# Minibinder variants against a Gilliamella immunity protein

The target was the Immunity MXAN-0049 protein domain-containing protein from Gilliamella.

Target sequence (possibly a single domain): MNEFEYYIIDRAGDKAYPLIGPQDDSFHTMMYPRTTTRIENPEMTNFKYCEPIPRKPVISDYFSEPESIVSKKIAEVLAPLDIKGIQLIPAEIETHTGDILEDYFYIHIYNYLKAVDREKSKCEADLYDPDSLAWIDRFELDRKVLEKIPLEERLVFKLIEFTTIHLYHKSVVDAIMAVNPQGVLFTKVEDWYF

Starting binder sequence: SKEVEKLKKFLKEEADKLNHEEDVKKVKELIKKLAKEAKSVEDFVKMMRDVIDAERSEIAKYPFKSVYSFLRDVVKELRERDE

The predicted pose of the binder on its target:
Amino acid sequence: MNEFEYYIIDRAGDKAYPLIGPQDDSFHTMMYPRTTTRIENPEMTNFKYCEPIPRKPVISDYFSEPESIVSKKIAEVLAPLDIKGIQLIPAEIETHTGDILEDYFYIHIYNYLKAVDREKSKCEADLYDPDSLAWIDRFELDRKVLEKIPLEERLVFKLIEFTTIHLYHKSVVDAIMAVNPQGVLFTKVEDWYF
Amino acid sequence: SKEVEKLKKFLKEEADKLNHEEDVKKVKELIKKLAKEAKSVEDFVKMMRDVIDAERSEIAKYPFKSVYSFLRDVVKELRERDE
């Protein structure tokens, strides 16, 4: 198994897959994605479909915004893996017709790594924060950073440089894809473009 | 451009209202306008880099997170037009 084979999670680009966001009145649902540490005693998160609303929306196993929200099908794969740095927090999603999709889970990722190889990447530096990038066209992971961290501690992480990019090691990707989920896409880092 | 400055101003002035559905909708509409104004995918990406660089605080960054997948869809669509 290649310890350095990583994928970026994305929602599938088919127009039938809706976008979601926090419910208007759910302050904790808005704040949890901004929290960088483990959440103590988390509450049920509440989401809703957002525009553009597909004409015939497919019920998806994965939603990317504001962070990763997954169906029970995916959550049941992840839970027994005991992945360091994530929490599976119950979620509900209101559809455009007012129906409530239950048995979803917000994946709260609080594992952050500074792992971009800037010399081998095409990216734009942030003017004020040396740990951040303003943009990434394409990137390579910094092998020197990753090889100092045991694989079990970096199965899933966010880039410190660009926190909307969530990395999944191939072992986790294979486990998720084995249950044939709808609406999720994993792209190898070397094949990923913004 | 004029549309880039509109988006920067909106994010700065509405920071305490971030992630409200109306704010997310307005950001998506401005992104669509930038995509129409852009001469190429590269031009659009440069416009969006200016917007992202303006996000300095956690408050300002959150509306952008809420539209990230939409933004990615727009970029993919522009690439397909260029081919």

All structures and binding effects described here were computed, and none was measured experimentally.

## 1. D73->I

The mutation D73->I, in binder helix 5, scored below the starting design, which remained the reference. Neither binder could be placed reliably on the target, so no contact explained the difference.

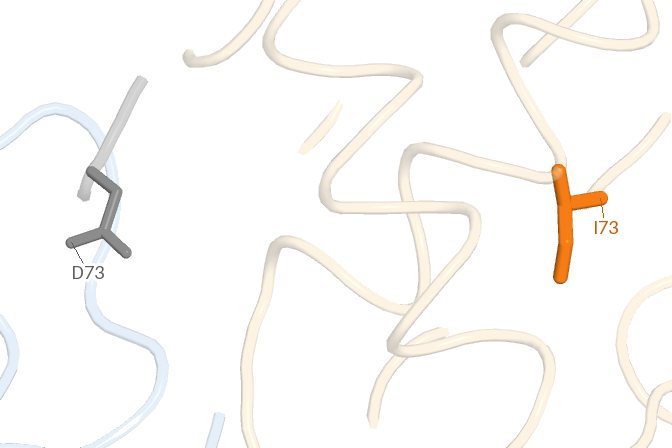
D73->I, with the old binder laid onto the new pose, the old side chain gray and the new one orange; target residues, blue in close-ups, are too distant to appear. The close-ups each come from a single predicted structure, whose polar contacts are dashed; the discussion ignores those that don't recur across predictions.

## 2. E21->K

Predicted affinity fell with E21->K in binder helix 2. The mutation reversed a charge, but the binding mode was uncertain before and after, and neither side chain could be assigned a partner.

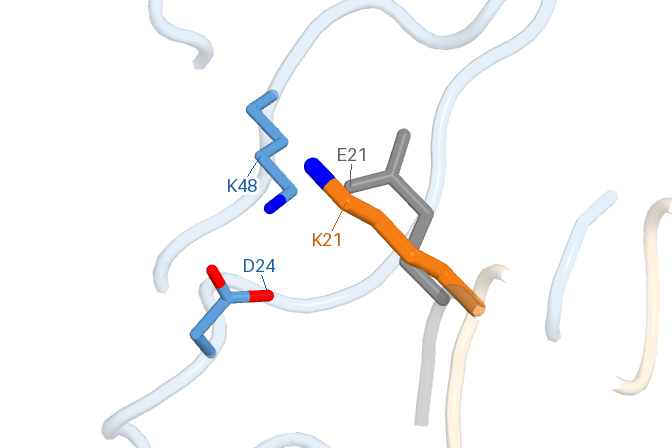
E21->K with target D24 and K48.

## 3. N19->D and E21->D

Combining N19->D in a binder loop with E21->D in helix 2 reduced predicted binding. One added a negative charge and the other shortened an acidic side chain. Without a dependable model of the complex, the cause remained unclear.

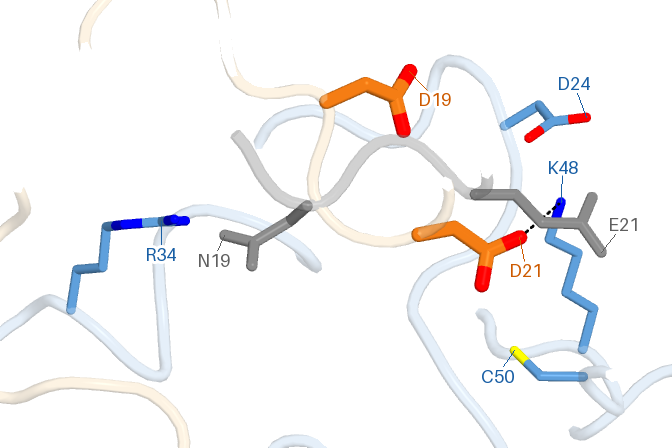
N19->D and E21->D with target D24, R34, K48 and C50.

## 4. E21->A and R72->E

E21->A in binder helix 2 and R72->E in helix 5 were together predicted to be damaging. The pair removed one charge and reversed another, and the binder's placement stayed unresolved. Neither mutation could be blamed individually.

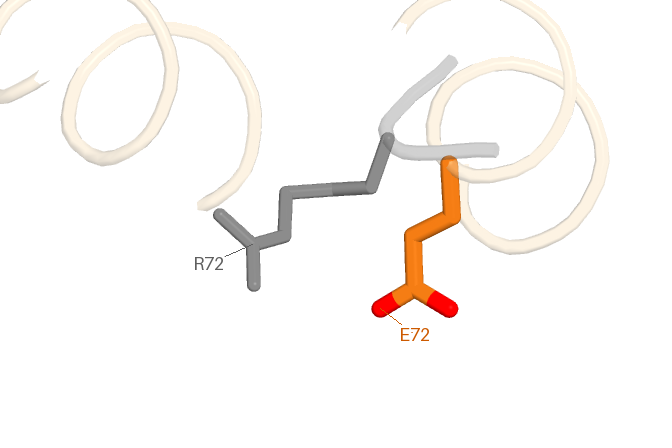
R72->E, with the old binder laid onto the new pose and no target residue near enough to draw.

## 5. S66->M and D73->H

The variant carrying S66->M and D73->H, both in binder helix 5, scored below the reference. Larger side chains replaced a small hydroxyl-bearing residue and an acid, but there were no trustworthy contacts to interpret.

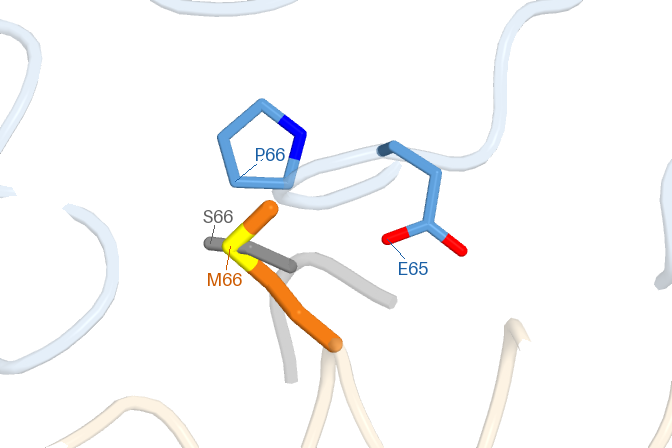
S66->M with target E65 and P66.

## 6. Y62->M and S66->K

With Y62->M and S66->K in binder helix 5, predicted affinity fell. The helix lost an aromatic ring and gained a positive charge, with no well-defined binding mode to account for the result. The starting design remained the reference.

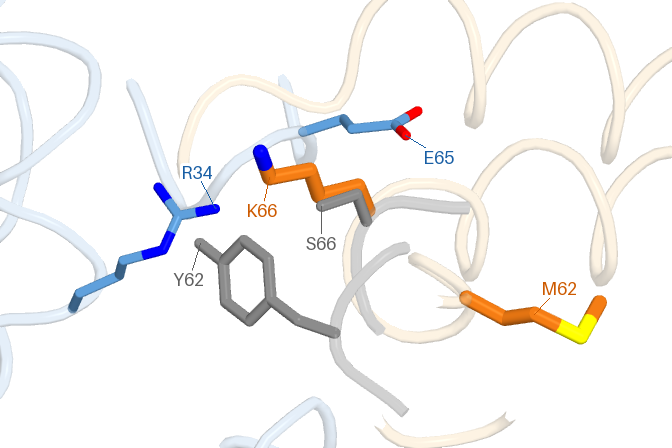
Y62->M and S66->K with target R34 and E65, the old binder laid onto the new pose.

## 7. V45->K

V45->K, in binder helix 3, greatly improved predicted binding, and the variant became the reference. Whereas the valine design had no reliable placement, K45 formed a salt bridge with target D137 and lay against target W135.

Lysine probably suited this site because its hydrocarbon stem can cover an aromatic ring while its charged tip reaches a carboxylate, a combination that valine cannot offer. These benefits apparently outweighed the nearby positive charge of target K122.

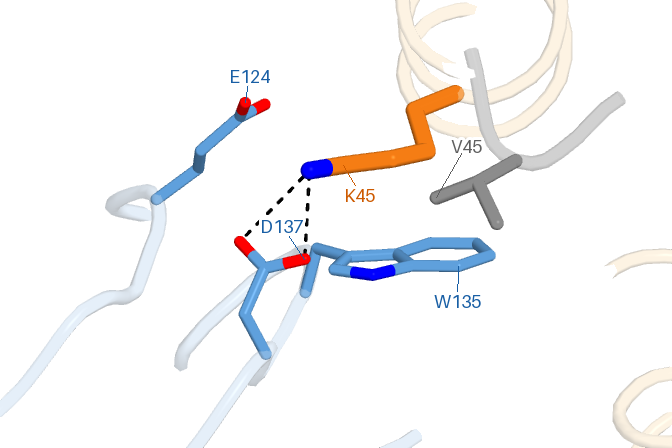
V45->K with target E124, W135 and D137.

## 8. R72->K

The mutation R72->K in binder helix 5 was predicted to be damaging. R72 had formed a salt bridge with target D10, rested against target W192 and F194, and hydrogen-bonded to the backbone of target Y193. Lysine kept the D10 and F194 interactions but lost the others. Charge alone therefore seemed insufficient, with arginine's flat guanidinium group better able to combine aromatic packing and hydrogen bonding.

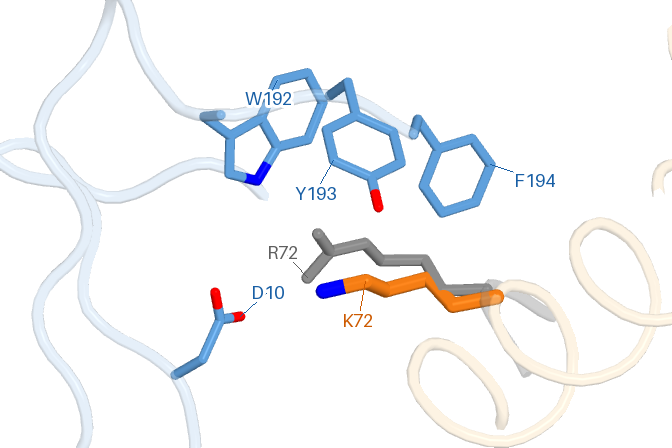
R72->K with target D10, W192, Y193 and F194.

## 9. R56->K and R79->P

When R56->K in binder helix 4 was paired with R79->P in helix 5, predicted affinity fell sharply. In the reference, R56 had contacted target Y128, while R79 had lain along target Y193 and hydrogen-bonded to the backbone of target F194. The variant could no longer be positioned with confidence. Proline cannot donate that hydrogen bond and tends to disrupt helices, although this round did not separate the two mutations.

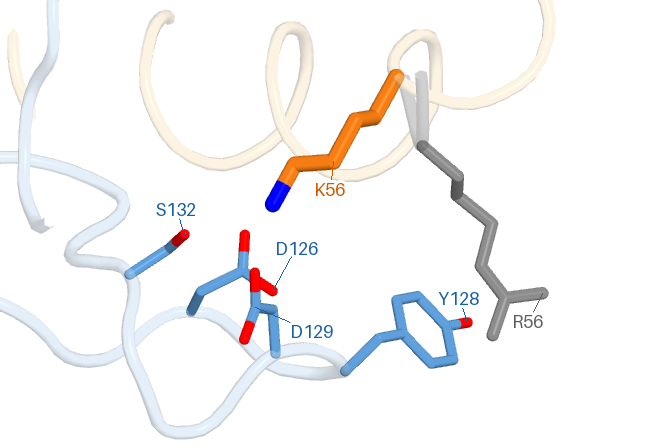
R56->K with target D126, Y128, D129 and S132, the variant laid onto the earlier design's pose.

## 10. R79->I

On its own, R79->I in binder helix 5 scored far below the reference. The binding mode again became uncertain. Isoleucine is shorter than arginine and has no side-chain donor, so the hydrogen bond to target F194 and the packing against target Y193 were probably important anchors. Losing R79 could thus also have explained round 9, leaving the effect of R56->K unknown.

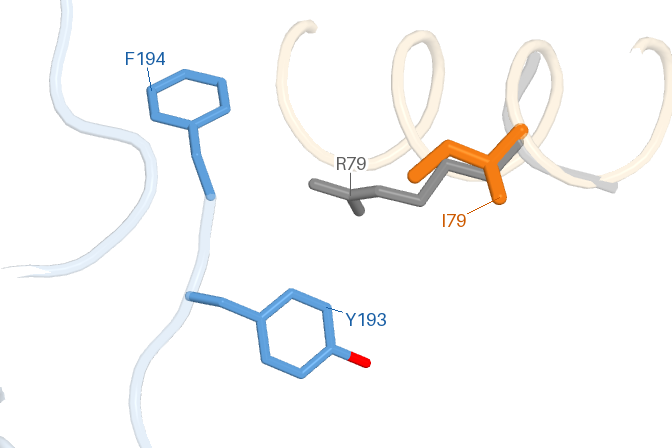
R79->I with target Y193 and F194, the variant laid onto the earlier design's pose.

## 11. H20->Y and V41->Y

H20->Y in binder helix 2 and V41->Y in helix 3 were jointly predicted to be advantageous, and both were carried forward. Y20 retained the histidine's contacts with target G21 and P22 and also reached target P66. V41 had made no consistent contact, whereas Y41 hydrogen-bonded to target W135 and D137 and packed against the latter.

Elsewhere, binder K45 gained a salt bridge with target E124, while binder R56 and Y62 lost touch with target Y128 and P66, respectively. Either tyrosine could have contributed, one by covering prolines with its ring and the other by bringing a hydroxyl within reach of polar groups.

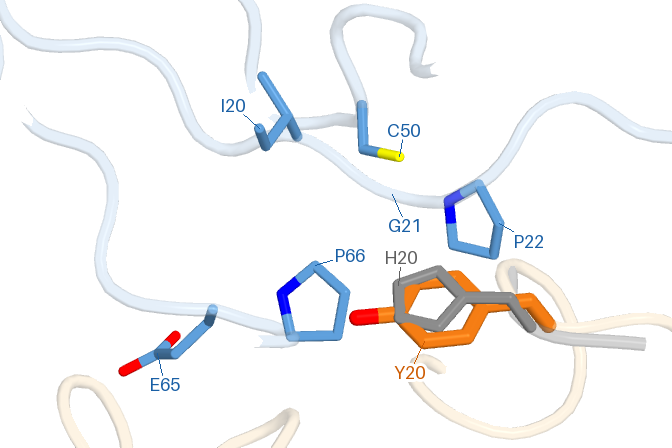
H20->Y with target residues including G21, P22 and P66.

## 12. Y68->F

Y68->F, in binder helix 5, left predicted binding essentially unchanged and was not retained. Like tyrosine, phenylalanine sat against target T164 and F194. It also contacted target F162 and W192 and made a backbone hydrogen bond to target E65, without net benefit. The ring appeared to matter more here than the hydroxyl.

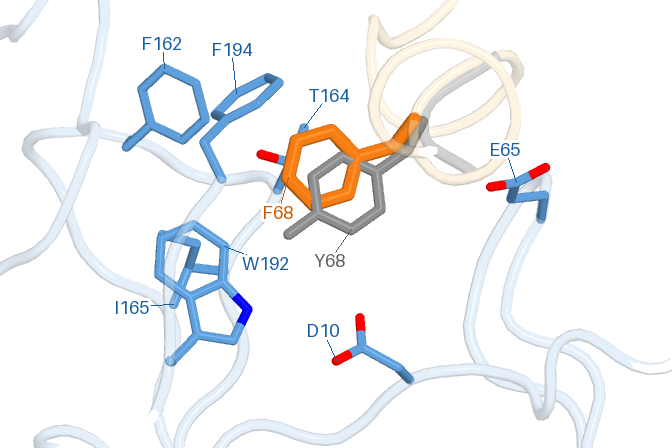
Y68->F with target residues including E65, F162, T164, W192 and F194.

## 13. D23->A and R49->L

With D23->A in binder helix 2 and R49->L in helix 3, predicted affinity rose substantially, and this variant became the reference. Position 23 made no persistent target contact in either form. R49 had hydrogen-bonded to the backbone of target A125 and touched target L127 and A134, whereas L49 nestled against target E124 and A134. Binder K45 added packing against target E124, binder R56 regained target Y128, and binder E42 no longer lay near the like-charged target E124.

A compact hydrophobic residue may have let helix 3 settle more favorably, and alanine may have stabilized helix 2. Neither mutation was examined alone, so the gain belonged to the pair.

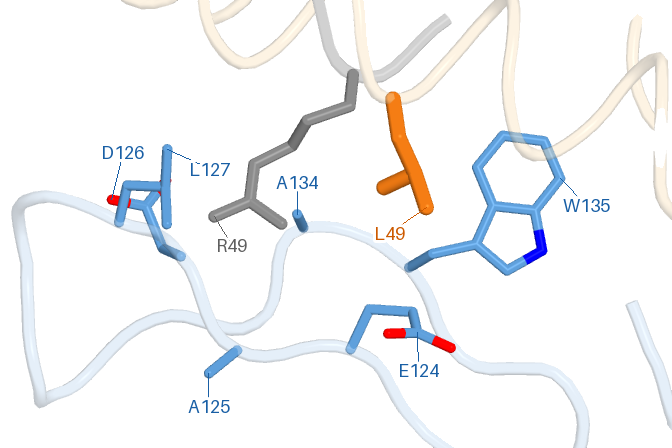
R49->L with target residues including E124, A125, L127 and A134.

## 14. E21->V and K45->D

After E21->V in binder helix 2 and K45->D in helix 3, the modelled interface deteriorated severely. E21 had contacted target C50 and hydrogen-bonded to the backbone of target E51, but valine only grazed target K48. D45 still touched target W135 and hydrogen-bonded to it, yet lost the salt bridges to target E124 and D137 and placed a negative charge beside D137.

Salt bridges from binder E42 to target K122 and from binder K65 to target E67 also disappeared, as did the contact of binder Y62 with target M30, although binder L49 reached target W135. Repulsion at position 45 was a plausible cause, consistent with round 7, but E21->V may have contributed.

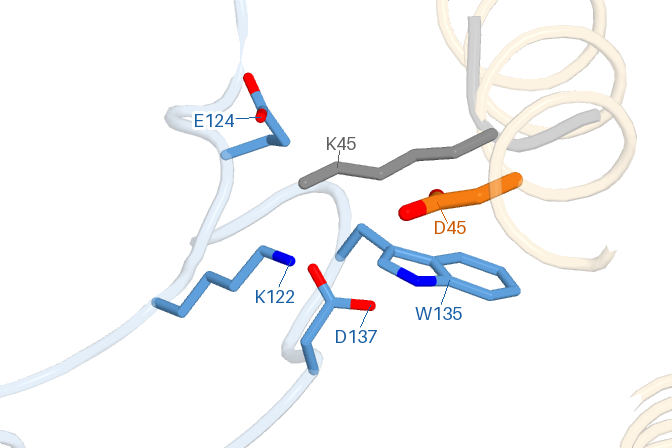
K45->D with target K122, E124, W135 and D137.

## 15. D53->N and A60->V

D53->N in binder helix 3 and A60->V in helix 4 were predicted to be tolerated, scoring level with the reference, which was kept. N53 preserved the contact with target L127 and added a backbone hydrogen bond to target Y128, while binder Y68 lost its backbone hydrogen bond to target E65. Neither residue at position 60 engaged the target consistently. The charge at position 53 seemed dispensable, as expected beside a leucine.

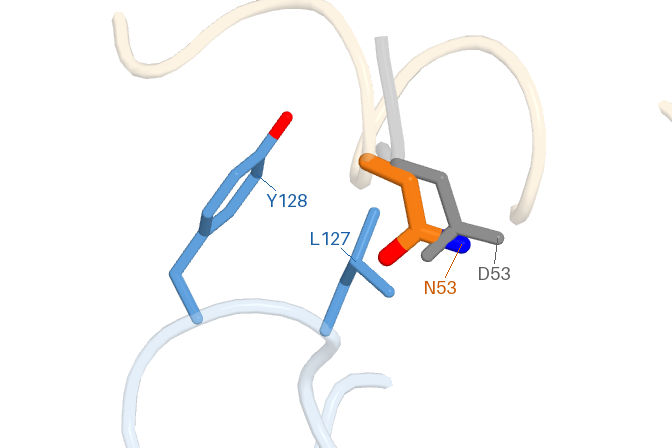
D53->N with target L127 and Y128.

## 16. S66->M and Y68->W

The binder helix 5 mutations S66->M and Y68->W left predicted binding about the same and were not carried forward. S66 had only brushed target E65 and P66, whereas methionine packed against P66. W68 kept the tyrosine's contacts with target F162, T164 and F194 and added target W192, but lacked the backbone hydrogen bond to target E65.

Binder N19 gained a contact with target D24. However, binder R56 lost its salt bridge with target D126, and binder Y62 and L71 parted from target M30 and W135, respectively. The gains and losses may have cancelled.

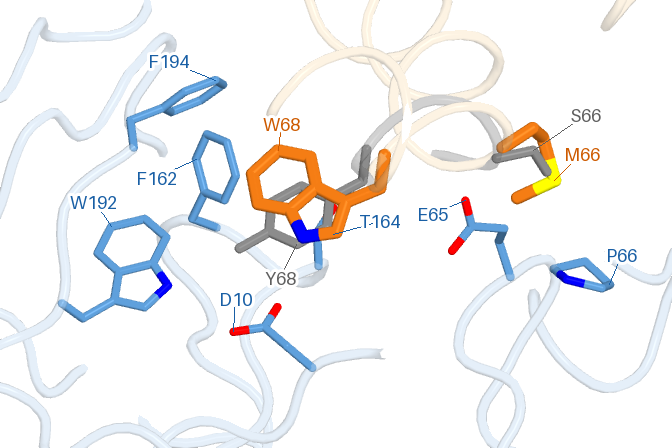
S66->M and Y68->W with target residues including E65, P66, F162, W192 and F194.

## 17. Y68->F and L71->F

Together, Y68->F and L71->F in binder helix 5 reduced predicted binding, and the reference stood. F68 kept target F162 and F194 and gained W192, but lost target T164 and the backbone hydrogen bond to target E65. L71 had spanned target W135 and F194, whereas F71 touched only F194.

Contact with target W135 shifted from binder I52 to binder F44 and L49. Binder K65 exchanged its salt bridge with target E67 for packing against target H166, and binder Y62 lost target M30. Because Y68->F had been tolerated in round 12, the bulkier residue at 71 was the likelier cause, although that comparison involved an earlier reference.

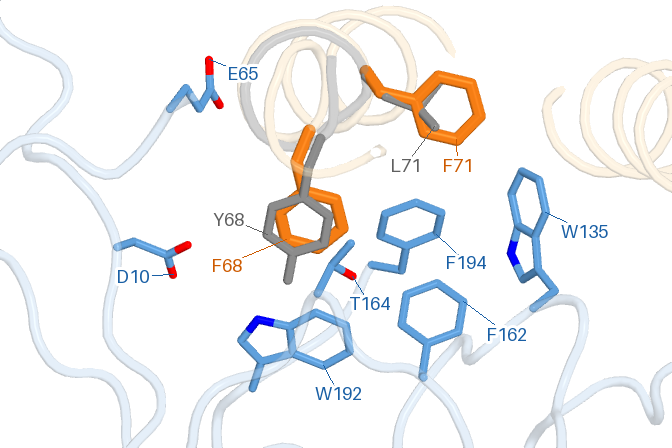
Y68->F and L71->F with target residues including W135, F162, T164, W192 and F194.

## Final design and target preferences

The best design was the round 13 variant, carrying H20->Y, D23->A, V41->Y, V45->K and R49->L. It scored far above the starting design, and its interface was modelled with confidence.

Final binder sequence: SKEVEKLKKFLKEEADKLNYEEAVKKVKELIKKLAKEAKSYEDFKKMMLDVIDAERSEIAKYPFKSVYSFLRDVVKELRERDE

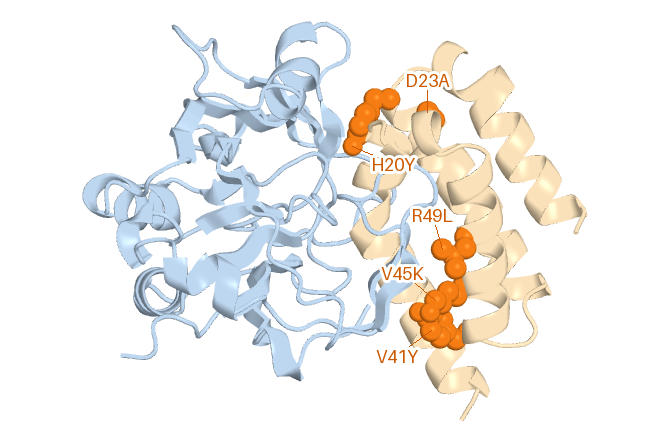
The final complex, with the target pale blue, the binder pale orange and side chains that differ from the start as orange spheres.

The predictions favored a binder that covered the target's aromatic residues while satisfying the acids beside them. Around target W135, this meant lysine at binder position 45, pairing with target E124 and D137. It was supported by a hydrogen-bonding tyrosine at 41 and a leucine at 49, each favored as part of a double mutation, and by binder M48 and I52 against the tryptophan.

Along target W192, Y193 and F194, the predictions favored arginines at binder positions 72 and 79, where both combined packing with hydrogen bonds to the target backbone. Position 68 accepted several aromatic rings, and binder L71 and V75 supplied aliphatic contacts. In helix 2, binder Y20 covered target G21, P22, M30 and P66, while binder E21 engaged target C50 and E51. Salt bridges from binder E42, R56 and K65 added charge complementarity.

The changes predicted to be best avoided were valine, and probably an acid, at 45, lysine at 72, loss of arginine at 79, and probably a bulky ring at 71. Extra bulk at binder positions 60, 66 and 68 brought no predicted advantage in the combinations examined.